# Mutating a nanobody against an Amycolatopsis anti-sigma factor antagonist

The surface this nanobody covered had two neighbouring parts: a strand near the target's C-terminus that ran into a pair of prolines, and a patch of hydrophobic strand residues bordered by charged side chains. The target was an anti-sigma factor antagonist from an unclassified Amycolatopsis. All structures and outcomes here were predicted computationally, and none was tested by experiment.

Target sequence: MDQSPSWTAVGRDALLSYRTAHPEPGVAVVGIRGEMDLATAPLMADELAAVRRTGPERLVVDLGGVAFLSSAGIGALLKLDVECGRDGVDLALIPSEPVRRVLTLAGLTECFTIIEPPSEEADRRRLA

Starting nanobody: EVQLLESGGGLVQPGGSLRLSCAASGRTSSIKAMGWFRQAPGKGREFVATIVWSVGITYYGDSVKGRFTISRDNSKNTAYLQMNSLRAEDTAVYYCAALVSRYILVSDPDAFDYWGQGTQVTVSS

Numbering is sequential along each chain and follows no antibody scheme. In the starting model, the binder's CDR3 lay along target Ile114 to Pro118, while CDR2 covered target Arg58, Val60, Ile94 and Ile115. A script chose the mutations, and each mutant was built from and compared with the best design so far, called the reference.

## S54E

Binder Ser54, in CDR2, rested against target Arg58 and made a backbone hydrogen bond to it. With glutamate there, the modelled interaction got stronger, and this mutant became the reference.

Glu54 kept the hydrogen bond. Attraction to the positive arginine is a plausible reason for the gain, but the contacts did not settle it: no salt bridge appeared in this model, Glu54 sat near the like charge of target Asp90, and binder Asp62 came close to target Glu120.

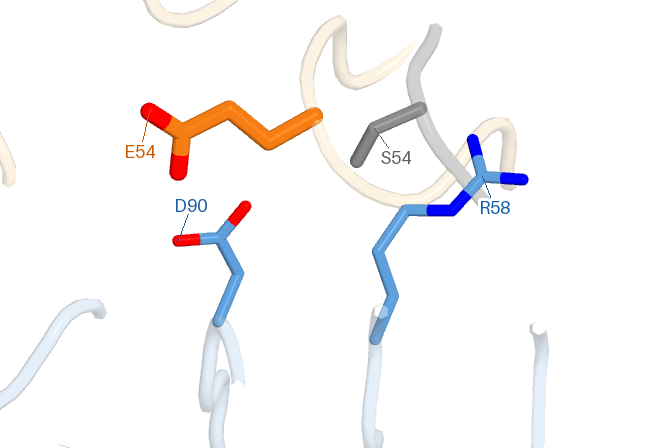
S54E is shown with the old side chain in gray, the new one in orange, and target Arg58 and Asp90 in blue. These views use one predicted model apiece and draw its polar contacts as dashes; the text goes by what most predictions agree on, which may be fewer bonds.

## Y103H and S107V

In CDR3, binder Tyr103 lay against target Ile114 and Glu116 and hydrogen bonded to the latter, while binder Ser107 touched target Pro118. Together, the mutations were predicted to weaken binding greatly.

His103 and Val107 made the same kinds of contact as before, and binder Asp62 no longer sat near target Glu120. None of that explains the loss, and neither mutation can be blamed alone.

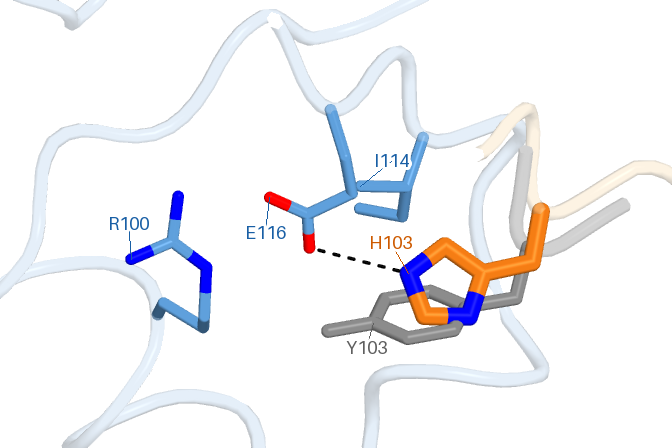
Y103H is shown beside target Arg100, Ile114 and Glu116.

## I104V

Binder Ile104 paired its backbone with those of target Ile114 and Glu116, as neighbouring strands do, and packed against target Ile115. Shortening it to valine made the modelled interaction much weaker.

The mutant could not be placed reliably on the target. Valine is only one carbon smaller, so a close hydrophobic fit may have been needed to support the backbone pairing.

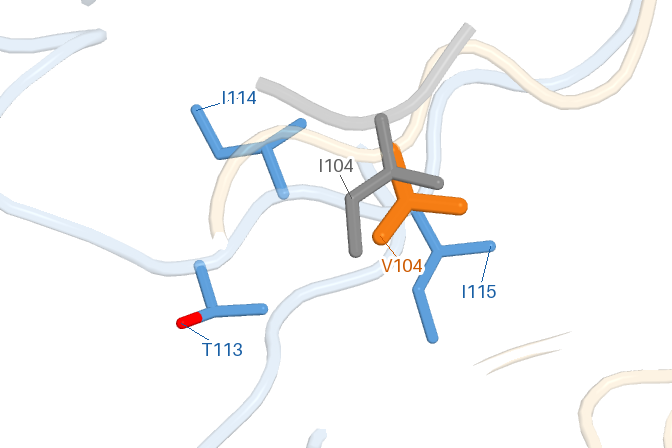
I104V is shown with target Thr113, Ile114 and Ile115.

## I104T and S107P

This mutant changed the same strand-pairing isoleucine along with binder Ser107, the neighbour of target Pro118. Predicted binding weakened sharply, and the reference stayed as it was.

No dependable binding arrangement emerged. Threonine keeps the branching of isoleucine but is smaller and more polar, and proline restricts the backbone, so either could have disturbed CDR3.

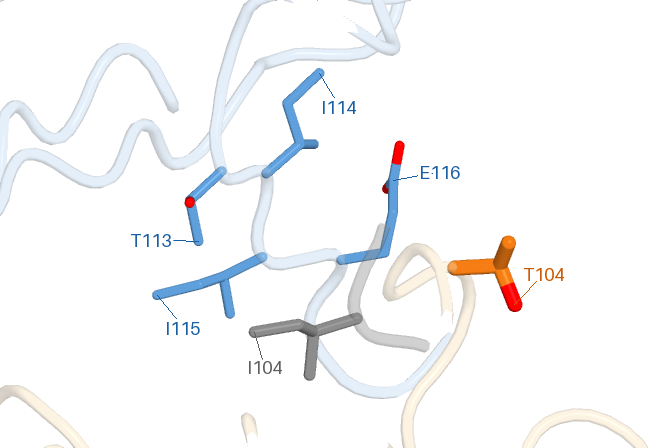
I104T is laid onto the earlier design's pose, beside target Thr113 to Glu116.

## Y59L and S107A

Binder Tyr59, in CDR2, spanned target Ile115, Pro117 and Pro118, and binder Ser107 also touched that last proline. The pair of mutations left the modelled interaction far weaker.

The complex was too uncertain to read contacts from. Aromatic rings stack well on prolines, which makes the lost tyrosine a reasonable suspect, although Y59L was never tried alone.

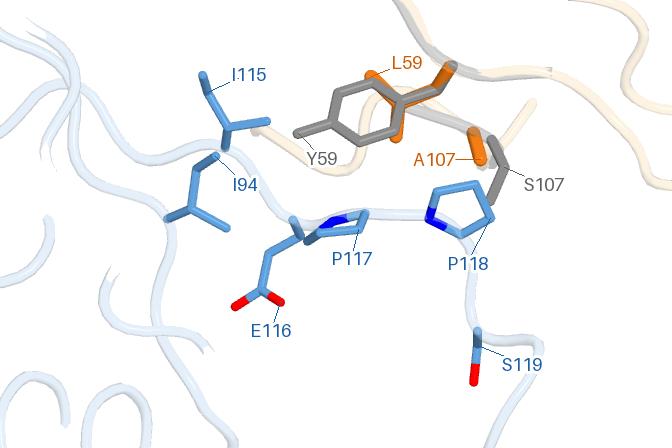
Y59L and S107A are overlaid on the earlier design's pose, near target Ile94, Ile115, Pro117 and Pro118.

## Y103W

Tryptophan replaced binder Tyr103, whose partners were target Ile114 and Glu116. This single mutation was predicted to weaken binding by a wide margin.

The nanobody's position became uncertain. The bulkier ring may not have fitted, and its hydrogen bond donor would sit differently from the tyrosine hydroxyl.

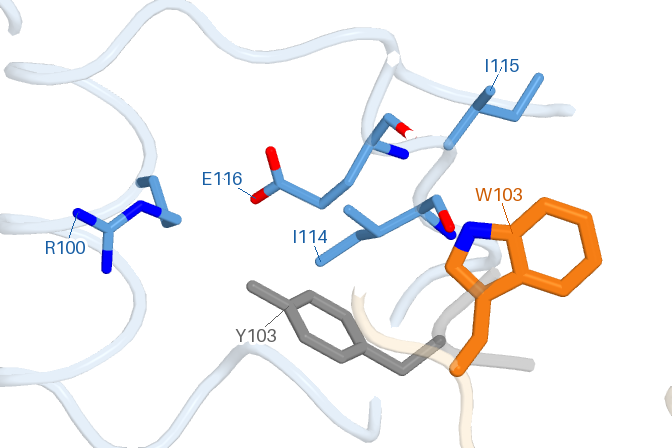
Y103W is placed on the earlier design's pose, with target Arg100, Ile114, Ile115 and Glu116.

## V52P and I57M

Two hydrophobic CDR2 contacts changed here: binder Val52 against target Ile115, and binder Ile57 against target Val60. The modelled interaction got much weaker.

There was no trustworthy pose to inspect. Proline could have distorted the start of the loop, or flexible methionine could have packed less firmly than isoleucine.

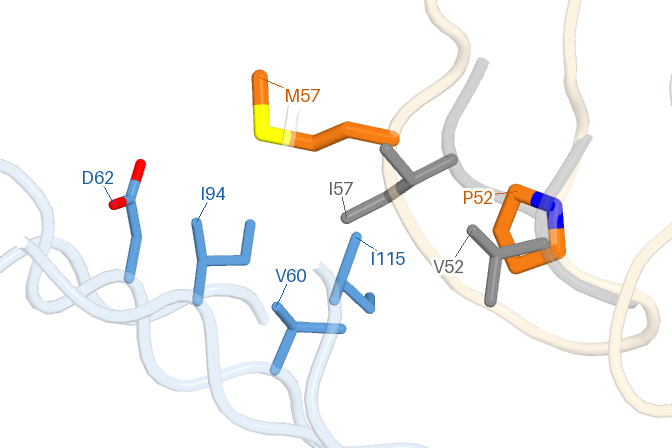
V52P and I57M are superimposed on the earlier design's pose, near target Val60, Ile94 and Ile115.

## Y103F

This mutation removed only the hydroxyl of binder Tyr103, the residue that touched target Ile114 and hydrogen bonded to target Glu116. Binding was predicted to weaken, so tyrosine stayed.

Phe103 kept contact with target Ile114 but left Glu116 for Thr109 and Glu110. Hydrogen bonds from binder Glu54 to target Arg58 and from binder Arg102 to target Thr113 also disappeared. The hydroxyl probably helped hold the ring in place.

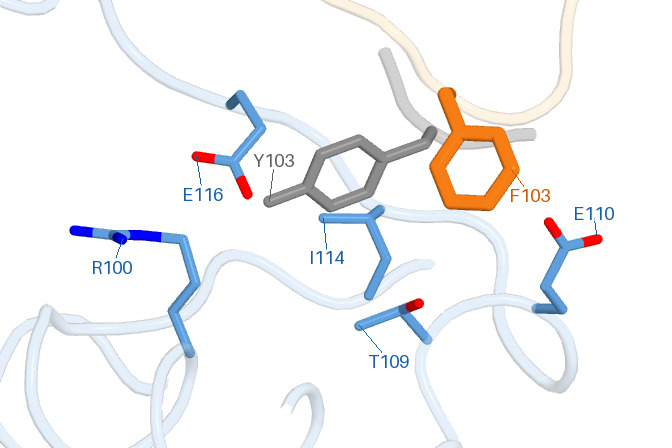
Y103F is shown among target Arg100, Thr109, Glu110, Ile114 and Glu116.

## L105S

Binder Leu105, in CDR3, leaned on target Glu116. Serine strengthened the modelled interaction, and the new reference carried both S54E and L105S.

Ser105 only grazed the glutamate, so added contact did not explain the gain. A greasy leucine is a poor partner for a carboxylate, and a small polar residue may simply have suited that environment better.

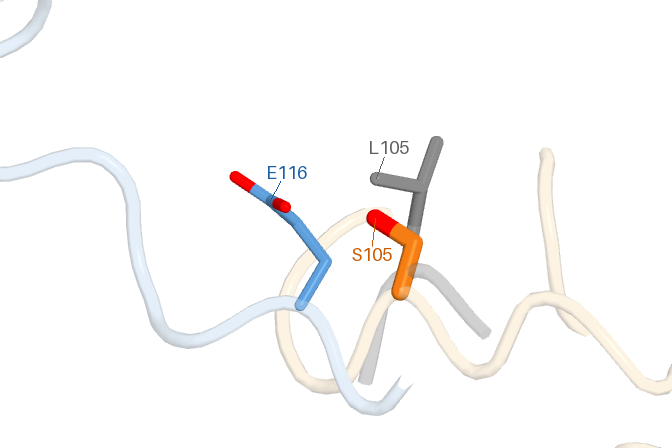
L105S is shown next to target Glu116.

## Y103I and I104W

Binder Tyr103 and Ile104 together gripped target Ile114 to Glu116, and this mutant reversed their aromatic and aliphatic characters. A large weakening of binding was predicted.

No convincing complex formed in the model. Isoleucine cannot supply the tyrosine's side-chain hydrogen bond, and tryptophan may have crowded the paired backbones, but their effects were not separated.

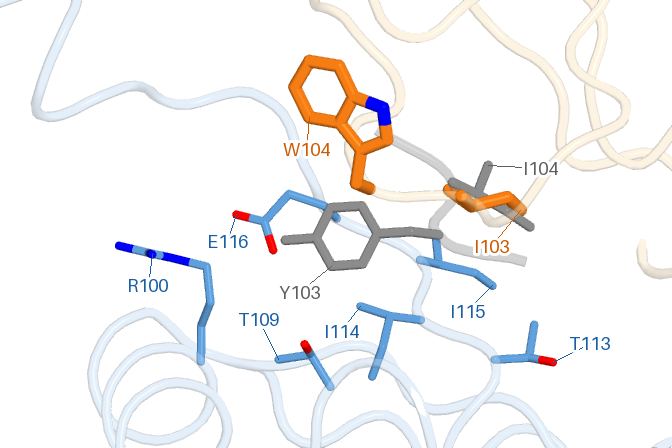
Y103I and I104W are laid onto the earlier design's pose, with target residues including Thr113 to Glu116.

## Y103F with Ser105 in place

Phenylalanine was tried again on the updated reference, where binder Tyr103 still met target Ile114 and Glu116. Once more the modelled interaction got weaker.

This time the ring stayed against both residues, and only the hydrogen bond to target Glu116 was lost. That is cleaner evidence that the hydroxyl itself contributed.

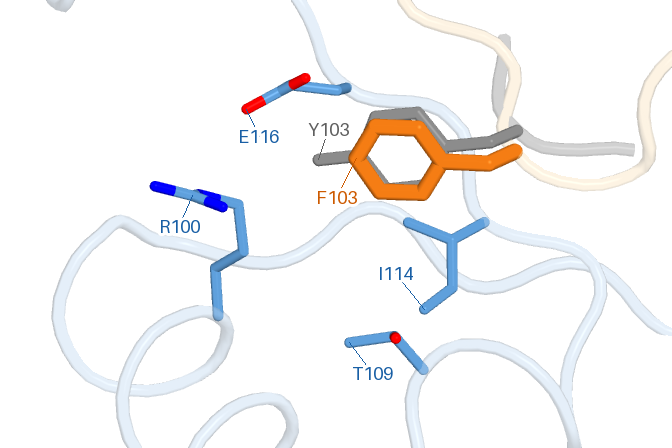
Y103F is shown with target Arg100, Thr109, Ile114 and Glu116.

## L99Q and R102K

In CDR3, binder Leu99 had no consistent target contact. Binder Arg102 touched target Phe112, hydrogen bonded to Thr113 and the Cys111 backbone, and paired its own backbone with that of target Ile114. The double mutation was predicted to weaken binding and was not kept.

Lys102 retained the backbone pairing and lay against target Phe112 and Thr113, but lost the other hydrogen bonds. Gln99 made no steady contact, and binder Arg72 came near the like charge of target Arg58. Lysine's more limited hydrogen bonding may explain the loss, though Gln99 could also have altered the loop.

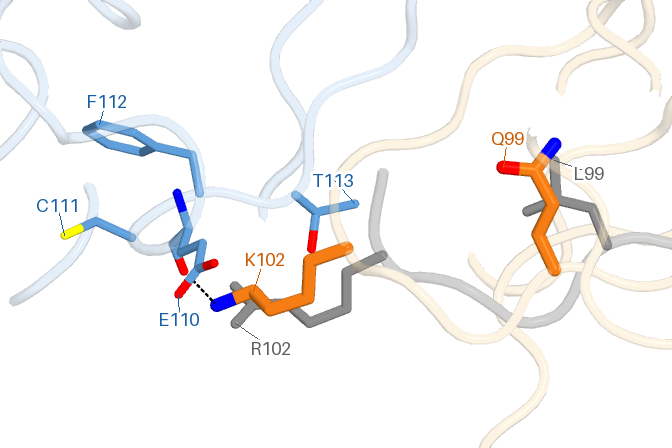
R102K and L99Q are shown with target Glu110, Cys111, Phe112 and Thr113.

## V55F and G56Y

Binder Val55, in CDR2, contacted target Val27, Arg58 and Val60, while binder Gly56 hardly reached target Glu24. With two aromatic residues there, the modelled interaction got stronger, and both mutations joined the reference.

Phe55 gave up target Val27, kept Arg58 and Val60, and extended to Asp90, Leu91 and Ala92. Tyr56 settled against target Glu24, while binder Arg102 lost its hydrogen bond to target Cys111. Broader coverage of this partly hydrophobic patch probably helped, but the credit belongs to the pair.

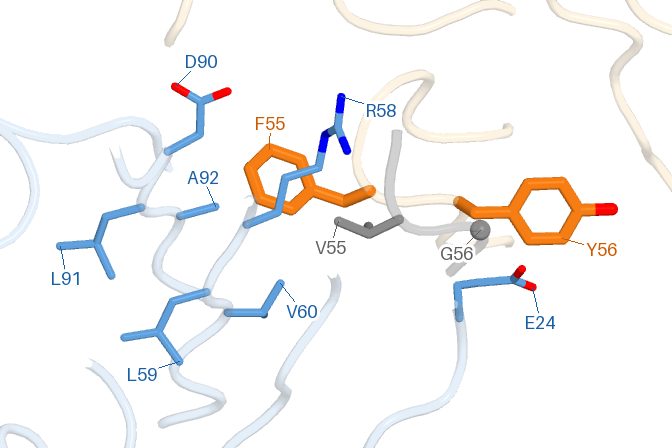
V55F and G56Y are shown with target residues including Glu24, Arg58, Val60, Asp90 and Ala92.

## I104Q

Glutamine replaced binder Ile104, which was still packed against target Ile115 and backbone bonded on either side of it. Predicted binding became far weaker.

Gln104 touched target Glu116 but lost that packing and pairing. Binder Phe47 left target Pro118, binder Tyr59 left target Ile115, and binder Arg102 lost a hydrogen bond to the target's Glu110 backbone. New contacts from binder Phe55 to target Ile115 and binder Ile57 to target Ile94 did not compensate, nor did a salt bridge between binder Arg72 and target Glu24. The polar side chain seems to have unseated CDR3.

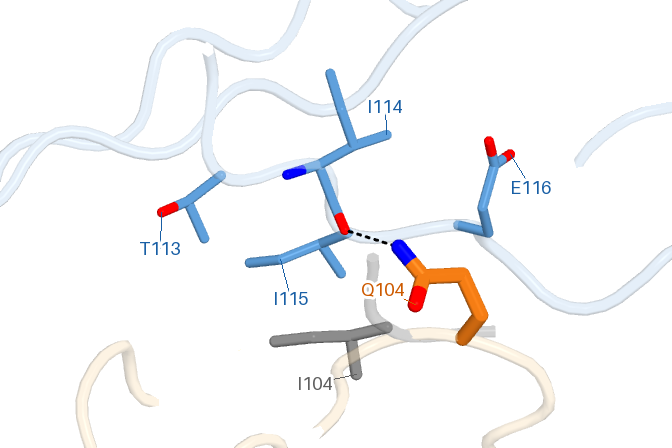
I104Q is shown alongside target Thr113 to Glu116.

## I104N

Asparagine, a shorter amide, then took the place of binder Ile104 opposite target Ile115. It too was predicted to weaken binding greatly.

Asn104 merely brushed target Glu116. Binder Arg102 lost its hydrogen bonds to target Thr113 and Ile114, and binder Tyr59 again left target Ile115. The backbone pairing apparently depended on a well-fitted hydrophobic side chain here.

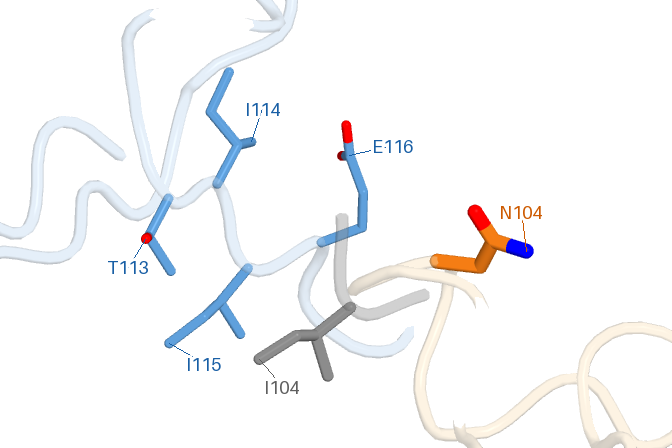
I104N is shown with target Thr113, Ile114, Ile115 and Glu116.

## The design carrying S54E, V55F, G56Y and L105S

The best design overall combined these four mutations, and its modelled interaction was much stronger than that of the starting nanobody.

Final nanobody: EVQLLESGGGLVQPGGSLRLSCAASGRTSSIKAMGWFRQAPGKGREFVATIVWEFYITYYGDSVKGRFTISRDNSKNTAYLQMNSLRAEDTAVYYCAALVSRYISVSDPDAFDYWGQGTQVTVSS

Its interface was predicted with confidence, and in this model binder Glu54 formed a salt bridge with target Arg58.

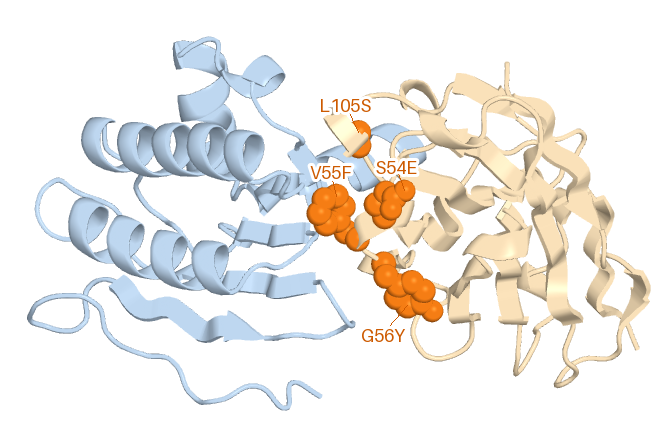
The whole final complex is shown with the target in pale blue, the binder in pale orange, and side chains that differ from the start as orange spheres.

## What this target wants from a binder

The predictions favored a CDR3 whose backbone paired with target Ile114 and Glu116 through binder Arg102, Ile104 and Val106. Position 104 needed isoleucine against target Ile115, with even valine faring badly. Position 103 favored tyrosine, offering both a ring and a hydroxyl for target Glu116, and position 105 did better with serine than leucine.

In CDR2, the models favored glutamate at 54 near target Arg58, and an aromatic pair at 55 and 56 covering the target from Val60 and Ala92 to Glu24. Binder Val52, Ile57, Tyr59, Arg102 and Ser107 looked worth keeping, although they were only changed in double mutants.

The main things the predictions argued against were a smaller or polar residue at binder position 104, and a larger ring or missing hydroxyl at 103.